Researcher: The target is the DNA-binding transcriptional regulator RstA from Enterobacteriaceae, possibly just one domain: MNTIVFVEDDAEVGSLIAAYLAKHDMQVTVEPRGDQAEETILRENPDLVLLDIMLPGKDGMTICRDLRAKWSGPIVLLTSPR

The starting antibody Fv is: VH: QVQLVQSGAEVKKPGSSVKVSCKASGGTSDSLLYSWVRQAPGQGLEWMGSIITFIGETNYAQKFQGRVTITADESTSTAYMELSSLRSEDTAVYYCARRGFDKRHHWGQGTLVTVSS VL: DIQMTQSPSSVSASVGDRVTITCRASQGIGNYLNWYQQKPGKAPKLLIYAASYLQSGVPSRFSGSGSGTDFTLTISSLQPEDFATYYCQQATLQKTFGQGTKVEIK

This is the structural model for those sequences.
Amino acid sequence: MNTIVFVEDDAEVGSLIAAYLAKHDMQVTVEPRGDQAEETILRENPDLVLLDIMLPGKDGMTICRDLRAKWSGPIVLLTSPR
Amino acid sequence: QVQLVQSGAEVKKPGSSVKVSCKASGGTSDSLLYSWVRQAPGQGLEWMGSIITFIGETNYAQKFQGRVTITADESTSTAYMELSSLRSEDTAVYYCARRGFDKRHHWGQGTLVTVSS
Amino acid sequence: DIQMTQSPSSVSASVGDRVTITCRASQGIGNYLNWYQQKPGKAPKLLIYAASYLQSGVPSRFSGSGSGTDFTLTISSLQPEDFATYYCQQATLQKTFGQGTKVEIK
């Protein structure tokens, strides 16, 4: 089972996307706080990080930049699929 | 400058269904989430449910579970809310609200649905 | 369900006054609390999200505070255009609104 950390501050969006991914045999940990994202990602060591850019506090681009110094796995930004 | 335009007012008989549309146009970001909120005359706001557009996942208020269906058509940027088994208590203004991938929020103008015999 | 109780039900104040509206959740909701403004005949407008973050385009005289169960919306200097009804909303999965607080200008 592939593991995902989803960094998303909106509880509804986080829960609904996590439920969708679970139907596709992915285990999702939702991290709502940008300032906790690095710690959570390093602890969970997921197969993939799904990252919302527009977070209160520490924005997703900053998270991505800081994380890349310490962690090498794939990061996918939450954007329109089009 | 996203704009949400809802379908026009409706008068319905008890026991029937209504389907309200909400079309988004303009702006630089697709819609991520549509929500439906209603307001009975002289009353407060009541959340009915939401949908994540590109994956079709819905979240319904327990009160409306079984009577409400929320859908979205990404090709036309339109969300729909259908409420079945209408009662006089369902008379309200129905609003759609949209959140983009850019976290910007927009509201439709509201649709008055009147349920009377 | 999480019940949201606003206080007061209405307030009458003069231009320039500081207005404080409170909202209490029946159980902890972290910072998942929104504030909305609604003028008669208009759709609601989001003012504050995540308890304390000001939505883009909202005047800085509006602020929000609180976490857990007790939340406050403050208008630091009431303006004539602030005559409206204000709603809190818990923004967890089963979203619920408070009953509203009507702000009237004396």

Where do they meet?

Modeller: On a target helix running from Ala11 to Lys23, an acidic patch of Glu8, Asp9, Asp10 and Asp52, and the stretch from Leu78 onward. Numbering is sequential along each chain; antibody residues are labelled heavy or light, and unlabelled ones are the target's. Every structure and binding outcome here is computed, not measured.

Researcher: Where does light A91L/L93N stand against the starting design?

Modeller: Far behind in predicted binding. In CDR-L3, light Leu91 only grazes Ala11 and Glu12, while light Asn93 gives up leucine's packing against Glu12 and Ser15. That loss may matter, but neither mutation is isolated.

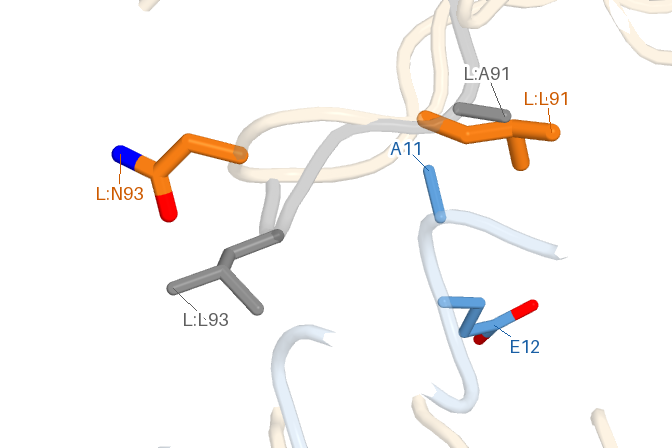
Light A91L/L93N near Ala11 and Glu12, with the old binder overlaid on the new pose; close-ups show old side chains gray, new ones orange and target residues blue. Each close-up shows one of several predicted models, with close polar atoms joined by dashes; the text goes by what most predictions agree on, which may be fewer bonds.

Researcher: If I introduce heavy S50R, what happens to binding?

Modeller: Predicted binding falls sharply. Heavy Ser50 in CDR-H2 hydrogen-bonds to Glu12, and with arginine the antibody cannot be placed reliably. The charge looks suitable, so size is the likelier problem.

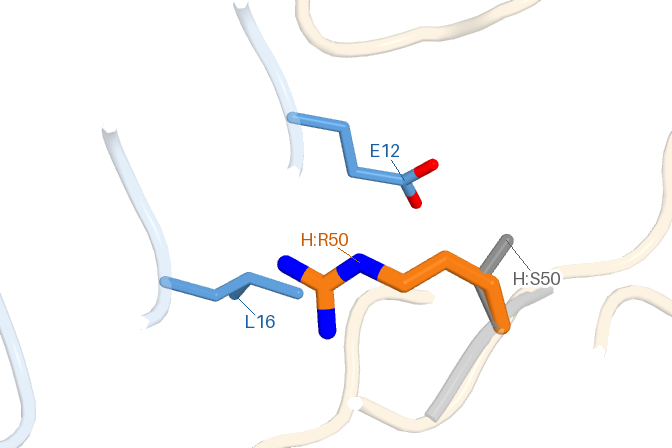
Heavy S50R overlaid on the earlier pose, with Glu12 and Leu16.

Researcher: Would ordering heavy I52V give me a better binder?

Modeller: No, an equivalent one is predicted. Heavy Ile52 in CDR-H2 packs against Val13 and Leu16. Valine, one carbon smaller, keeps only Leu16, which apparently suffices.

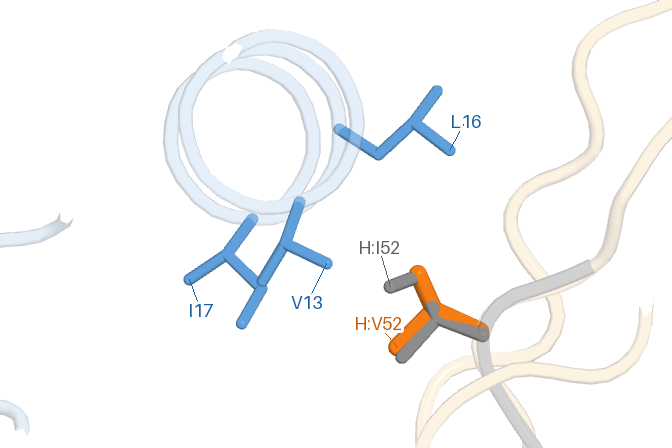
Heavy I52V with Val13, Leu16 and Ile17.

Researcher: How does heavy F101Y with light Y53H compare?

Modeller: Level in predicted binding. Heavy Tyr101 in CDR-H3 covers Leu78 through Pro81 as phenylalanine does, and light His53 in CDR-L2 still rests on Pro56. Both rings seem adequate substitutes, although heavy Arg99 loses its salt bridge to Glu8.

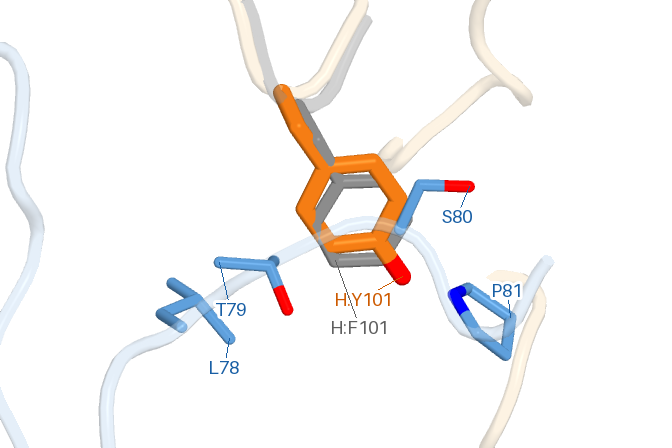
Heavy F101Y with Leu78, Thr79, Ser80 and Pro81.

Researcher: What does heavy N59H do to binding?

Modeller: It decreases in the prediction. In CDR-H2, histidine keeps heavy Asn59's hydrogen bond to Glu12 and its contact with Leu16, but no longer packs against Glu12. The compact amide probably fits better.

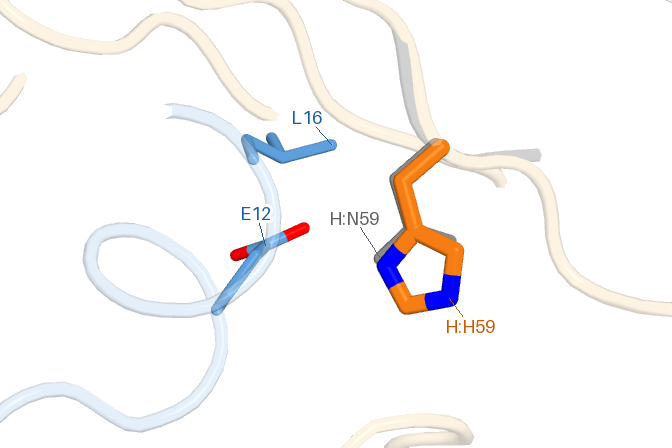
Heavy N59H with Glu12 and Leu16.

Researcher: Is heavy I55Q/E57I a better binder to order?

Modeller: No, it is predicted to be worse. In CDR-H2, heavy Gln55 gains a hydrogen bond to Tyr20 but loses isoleucine's contact with Ile17. Heavy Ile57 keeps Leu16 and Tyr20 without glutamate's salt bridge to Lys23. Heavy Asp30 also leaves Ser80. Lost hydrophobic packing may contribute, but the two mutations cannot be separated.

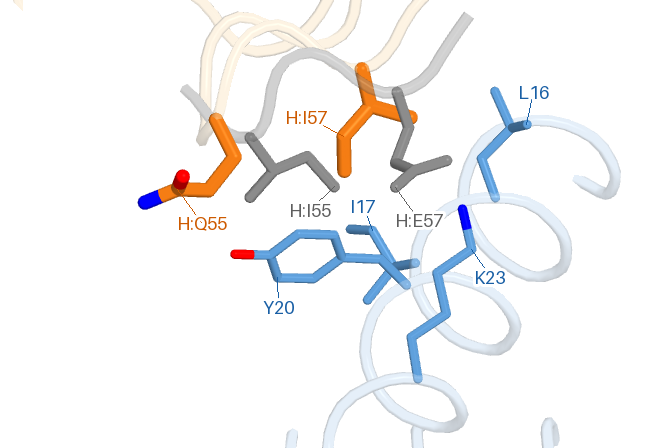
Heavy I55Q/E57I with Leu16, Ile17, Tyr20 and Lys23.

Researcher: Where does heavy E57M/F101W stand?

Modeller: Ahead in predicted binding, so it becomes the working design. Heavy Met57 gives up the Lys23 salt bridge and adds Ala19 to its contacts with Leu16 and Tyr20, plausibly suiting this hydrophobic helix face. Heavy Trp101 keeps Leu78 and Thr79 but leaves Ser80 and Pro81. Elsewhere, light Tyr53 gains a hydrogen bond to the Gly57 backbone, and heavy Arg99 loses Asp52. The gain belongs to the pair.

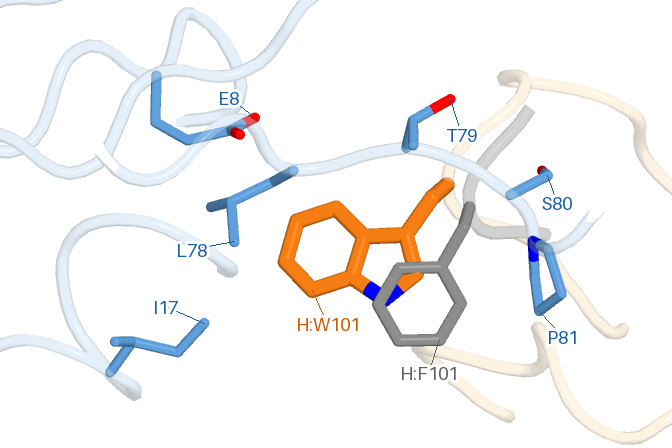
Heavy F101W with Glu8, Ile17 and Leu78 through Pro81.

Researcher: What happens if I add heavy I52F?

Modeller: Modelled binding drops steeply. Heavy Ile52 now touches Val13, Leu16 and Ile17, whereas phenylalanine keeps only Ile17. Heavy Ile55 and Met57 lose helix contacts too, suggesting that the ring disturbs its neighbours' fit.

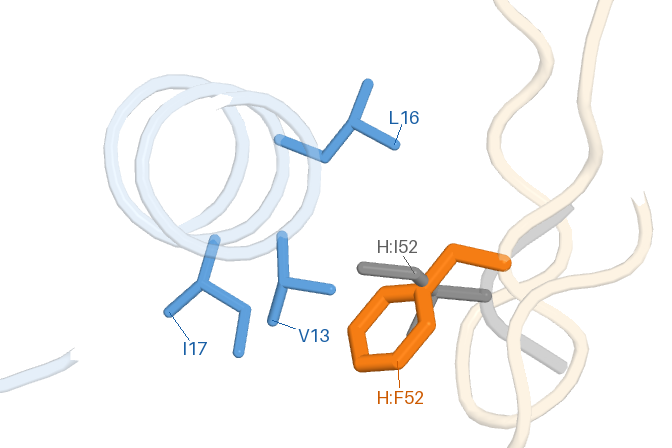
Heavy I52F with Val13, Leu16 and Ile17.

Researcher: Would heavy S50K with light Y32R bind better?

Modeller: No, far worse by prediction, with no dependable docking. The mutations replace heavy Ser50, which bonds to Glu12, and light Tyr32 in CDR-L1, which packs against Ala11. Lysine may crowd heavy position 50 as arginine seems to, though the light mutation could contribute.

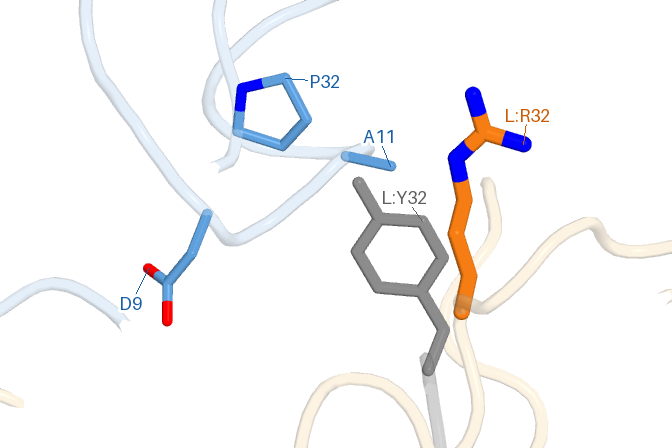
Light Y32R with Asp9, Ala11 and Pro32.

Researcher: How does heavy D30N compare with the working design?

Modeller: The prediction puts them level. In CDR-H1, asparagine preserves heavy Asp30's hydrogen bond and packing with Ser80, while losing Pro81. The negative charge appears dispensable.

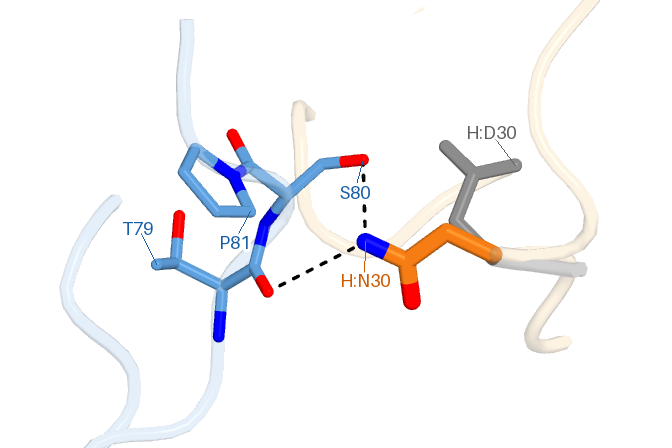
Heavy D30N with Thr79, Ser80 and Pro81.

Researcher: And binding with light I29V?

Modeller: It is expected to stay put. Neither side chain at this CDR-L1 position makes lasting contact with the target, so trimming one carbon probably matters little.

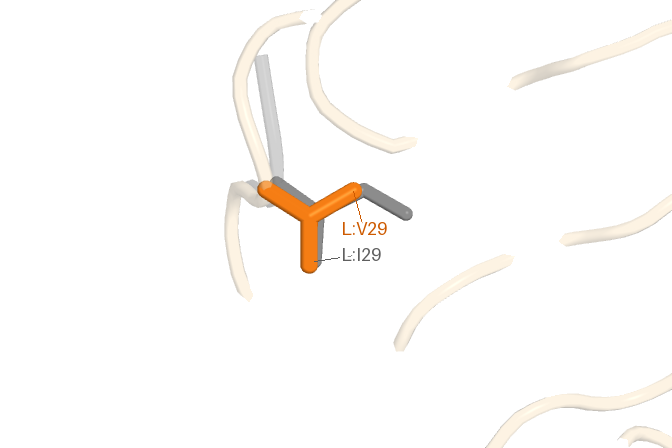
Light I29V, with no target residue close enough to draw.

Researcher: Would ordering light T92F/K95N improve on what I have?

Modeller: No, it is predicted to bind far worse, and its placement is uncertain. In CDR-L3, light Thr92 only brushes Ala11, but light Lys95 packs against Glu12 and forms a salt bridge with it. Removing that charge is a plausible cause, as is the added bulk of phenylalanine.

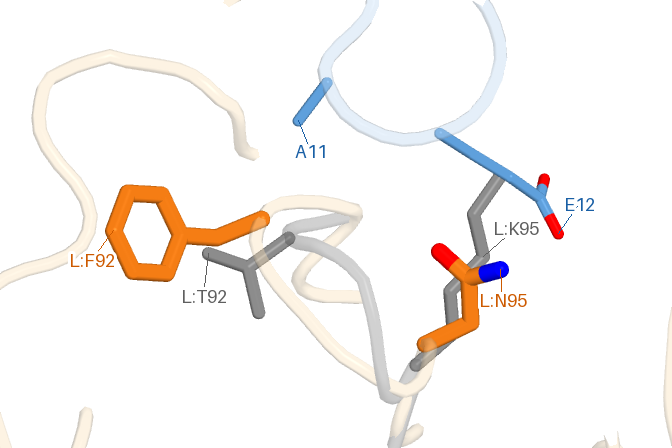
Light T92F/K95N overlaid on the earlier pose, with Ala11 and Glu12.

Researcher: Where does heavy D102N stand?

Modeller: Ahead in the prediction, and it joins the working design. Heavy Asp102 in CDR-H3 has a backbone hydrogen bond with Ser80; asparagine both hydrogen-bonds to Ser80 and packs against it. Heavy Trp101 also gains contact with Asp52. Shedding a negative charge near the acidic patch may help.

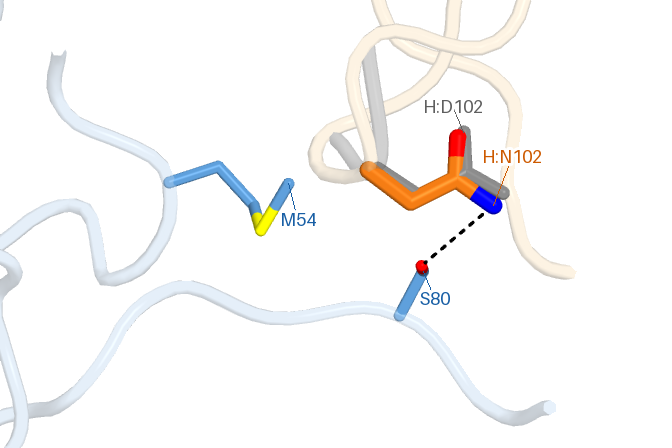
Heavy D102N with Met54 and Ser80.

Researcher: If I introduce heavy N59Y/R99H, what happens?

Modeller: Predicted binding falls a long way, and no trustworthy pose emerges. Tyrosine puts a large ring where heavy Asn59 meets Glu12 and Leu16. Histidine, shorter and mostly neutral, is a poor substitute for heavy Arg99 in CDR-H3, which forms a salt bridge with Asp10. Either could be responsible.

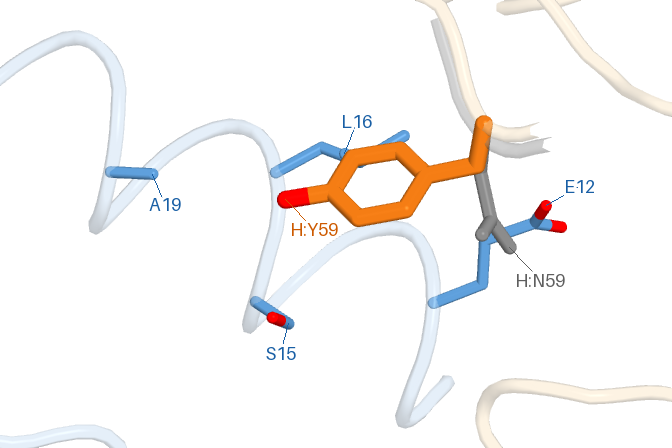
Heavy N59Y overlaid on the earlier pose, with Glu12, Ser15, Leu16 and Ala19.

Researcher: Would heavy L33R/N59H give me a better binder?

Modeller: No, a much worse one is expected. In CDR-H1, heavy Arg33 trades leucine's packing on Glu12 for salt bridges to Asp10 and Glu12. Heavy His59 again loses packing on Glu12, while heavy Met57 leaves Leu16 and heavy Trp101 leaves Ile17 and Asp52. The histidine is unfavorable alone, and the new salt bridges apparently cannot offset these losses.

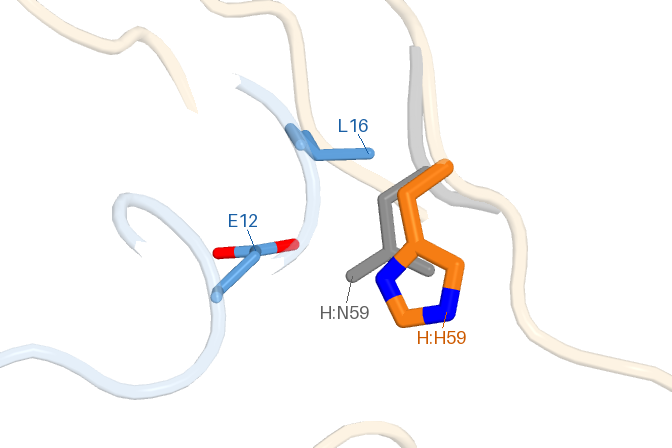
Heavy N59H with Glu12 and Leu16.

Researcher: How does heavy T53P/H105Q compare?

Modeller: It comes out ahead in predicted binding, and both mutations are carried forward. Neither position, in CDR-H2 and CDR-H3 respectively, steadily touches the target before or after, and heavy Asn102 loses Ser80. The contacts do not explain the gain. Proline might stiffen its loop, but that is conjecture.

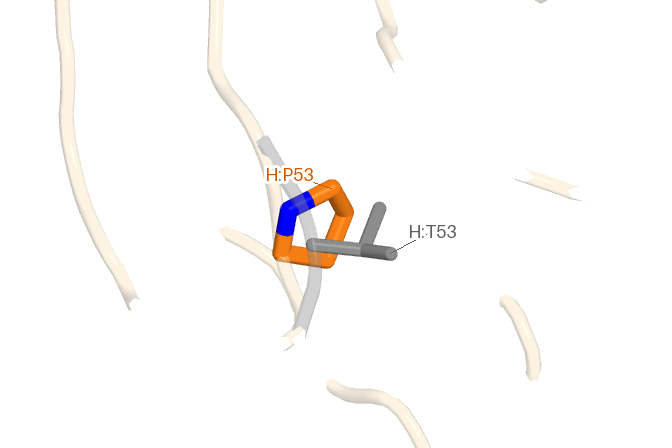
Heavy T53P, with no target residue close enough to draw.

Researcher: What does light K95Y do to binding?

Modeller: It lowers predicted binding greatly. Tyrosine still packs against Glu12 and hydrogen-bonds to it, but lysine's salt bridge is gone. Together with the mutant carrying light Asn95, this suggests the positive charge matters.

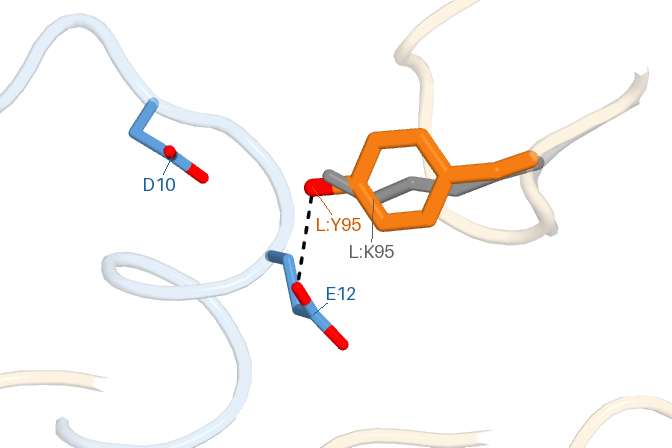
Light K95Y with Asp10 and Glu12.

Researcher: Would heavy I52W with light L93N be better to order?

Modeller: No, it is modelled as far worse. Heavy Trp52 keeps Val13, Leu16 and Ile17, but heavy Leu33 loses Glu12, heavy Asn59 loses Leu16 and heavy Trp101 loses Ile17. The bulky ring may displace its neighbours. Light position 93 only skims the helix before and after, and its share is unresolved.

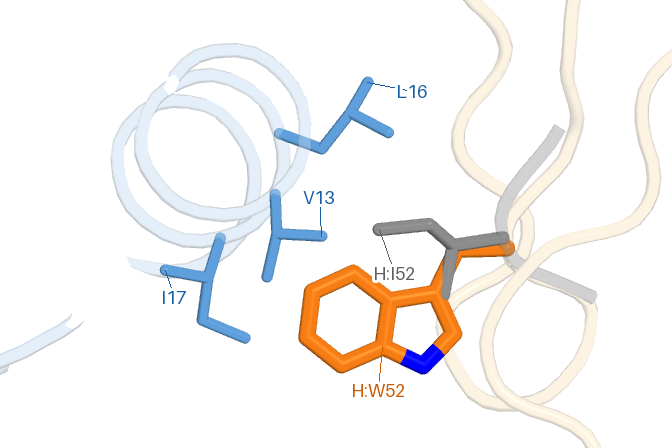
Heavy I52W with Val13, Leu16 and Ile17.

Researcher: Which design is best overall?

Modeller: The one carrying heavy T53P/E57M/F101W/D102N/H105Q, with the light chain unchanged. Its modelled interface is confident, and it is predicted to bind far better than the start: VH: QVQLVQSGAEVKKPGSSVKVSCKASGGTSDSLLYSWVRQAPGQGLEWMGSIIPFIGMTNYAQKFQGRVTITADESTSTAYMELSSLRSEDTAVYYCARRGWNKRQHWGQGTLVTVSS VL: DIQMTQSPSSVSASVGDRVTITCRASQGIGNYLNWYQQKPGKAPKLLIYAASYLQSGVPSRFSGSGSGTDFTLTISSLQPEDFATYYCQQATLQKTFGQGTKVEIK

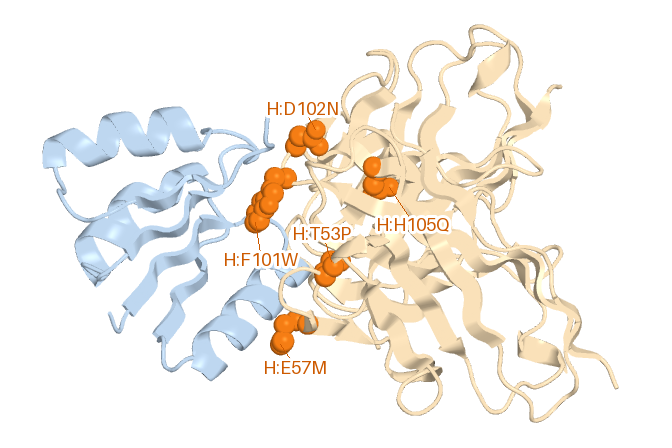
The final complex, with the target pale blue, the binder pale orange and side chains differing from the start as orange spheres.

Researcher: What does this target want from a binder?

Modeller: Around Glu12, the predictions favor a positive lysine at light 95 and compact hydrogen-bonding partners, heavy Ser50 and Asn59, with heavy Leu33 packing alongside. On the helix face from Val13 to Tyr20, they favor aliphatic side chains: isoleucine or valine at heavy 52, with heavy Ile55 and Met57.

In CDR-H3, they favor an aromatic ring at heavy 101 against Leu78 and Thr79, and neutral asparagine over aspartate at heavy 102. Heavy Arg99 and Lys103 pair with Asp10 and Asp9, though neither is varied alone. Heavy Pro53 and Gln105 are favored only as a pair, for unclear reasons.

The predictions argue against long basic side chains at heavy 50, rings at heavy 52 or 59, and losing the charge at light 95. Even on this acidic surface, added positive charge seems no substitute for a close fit.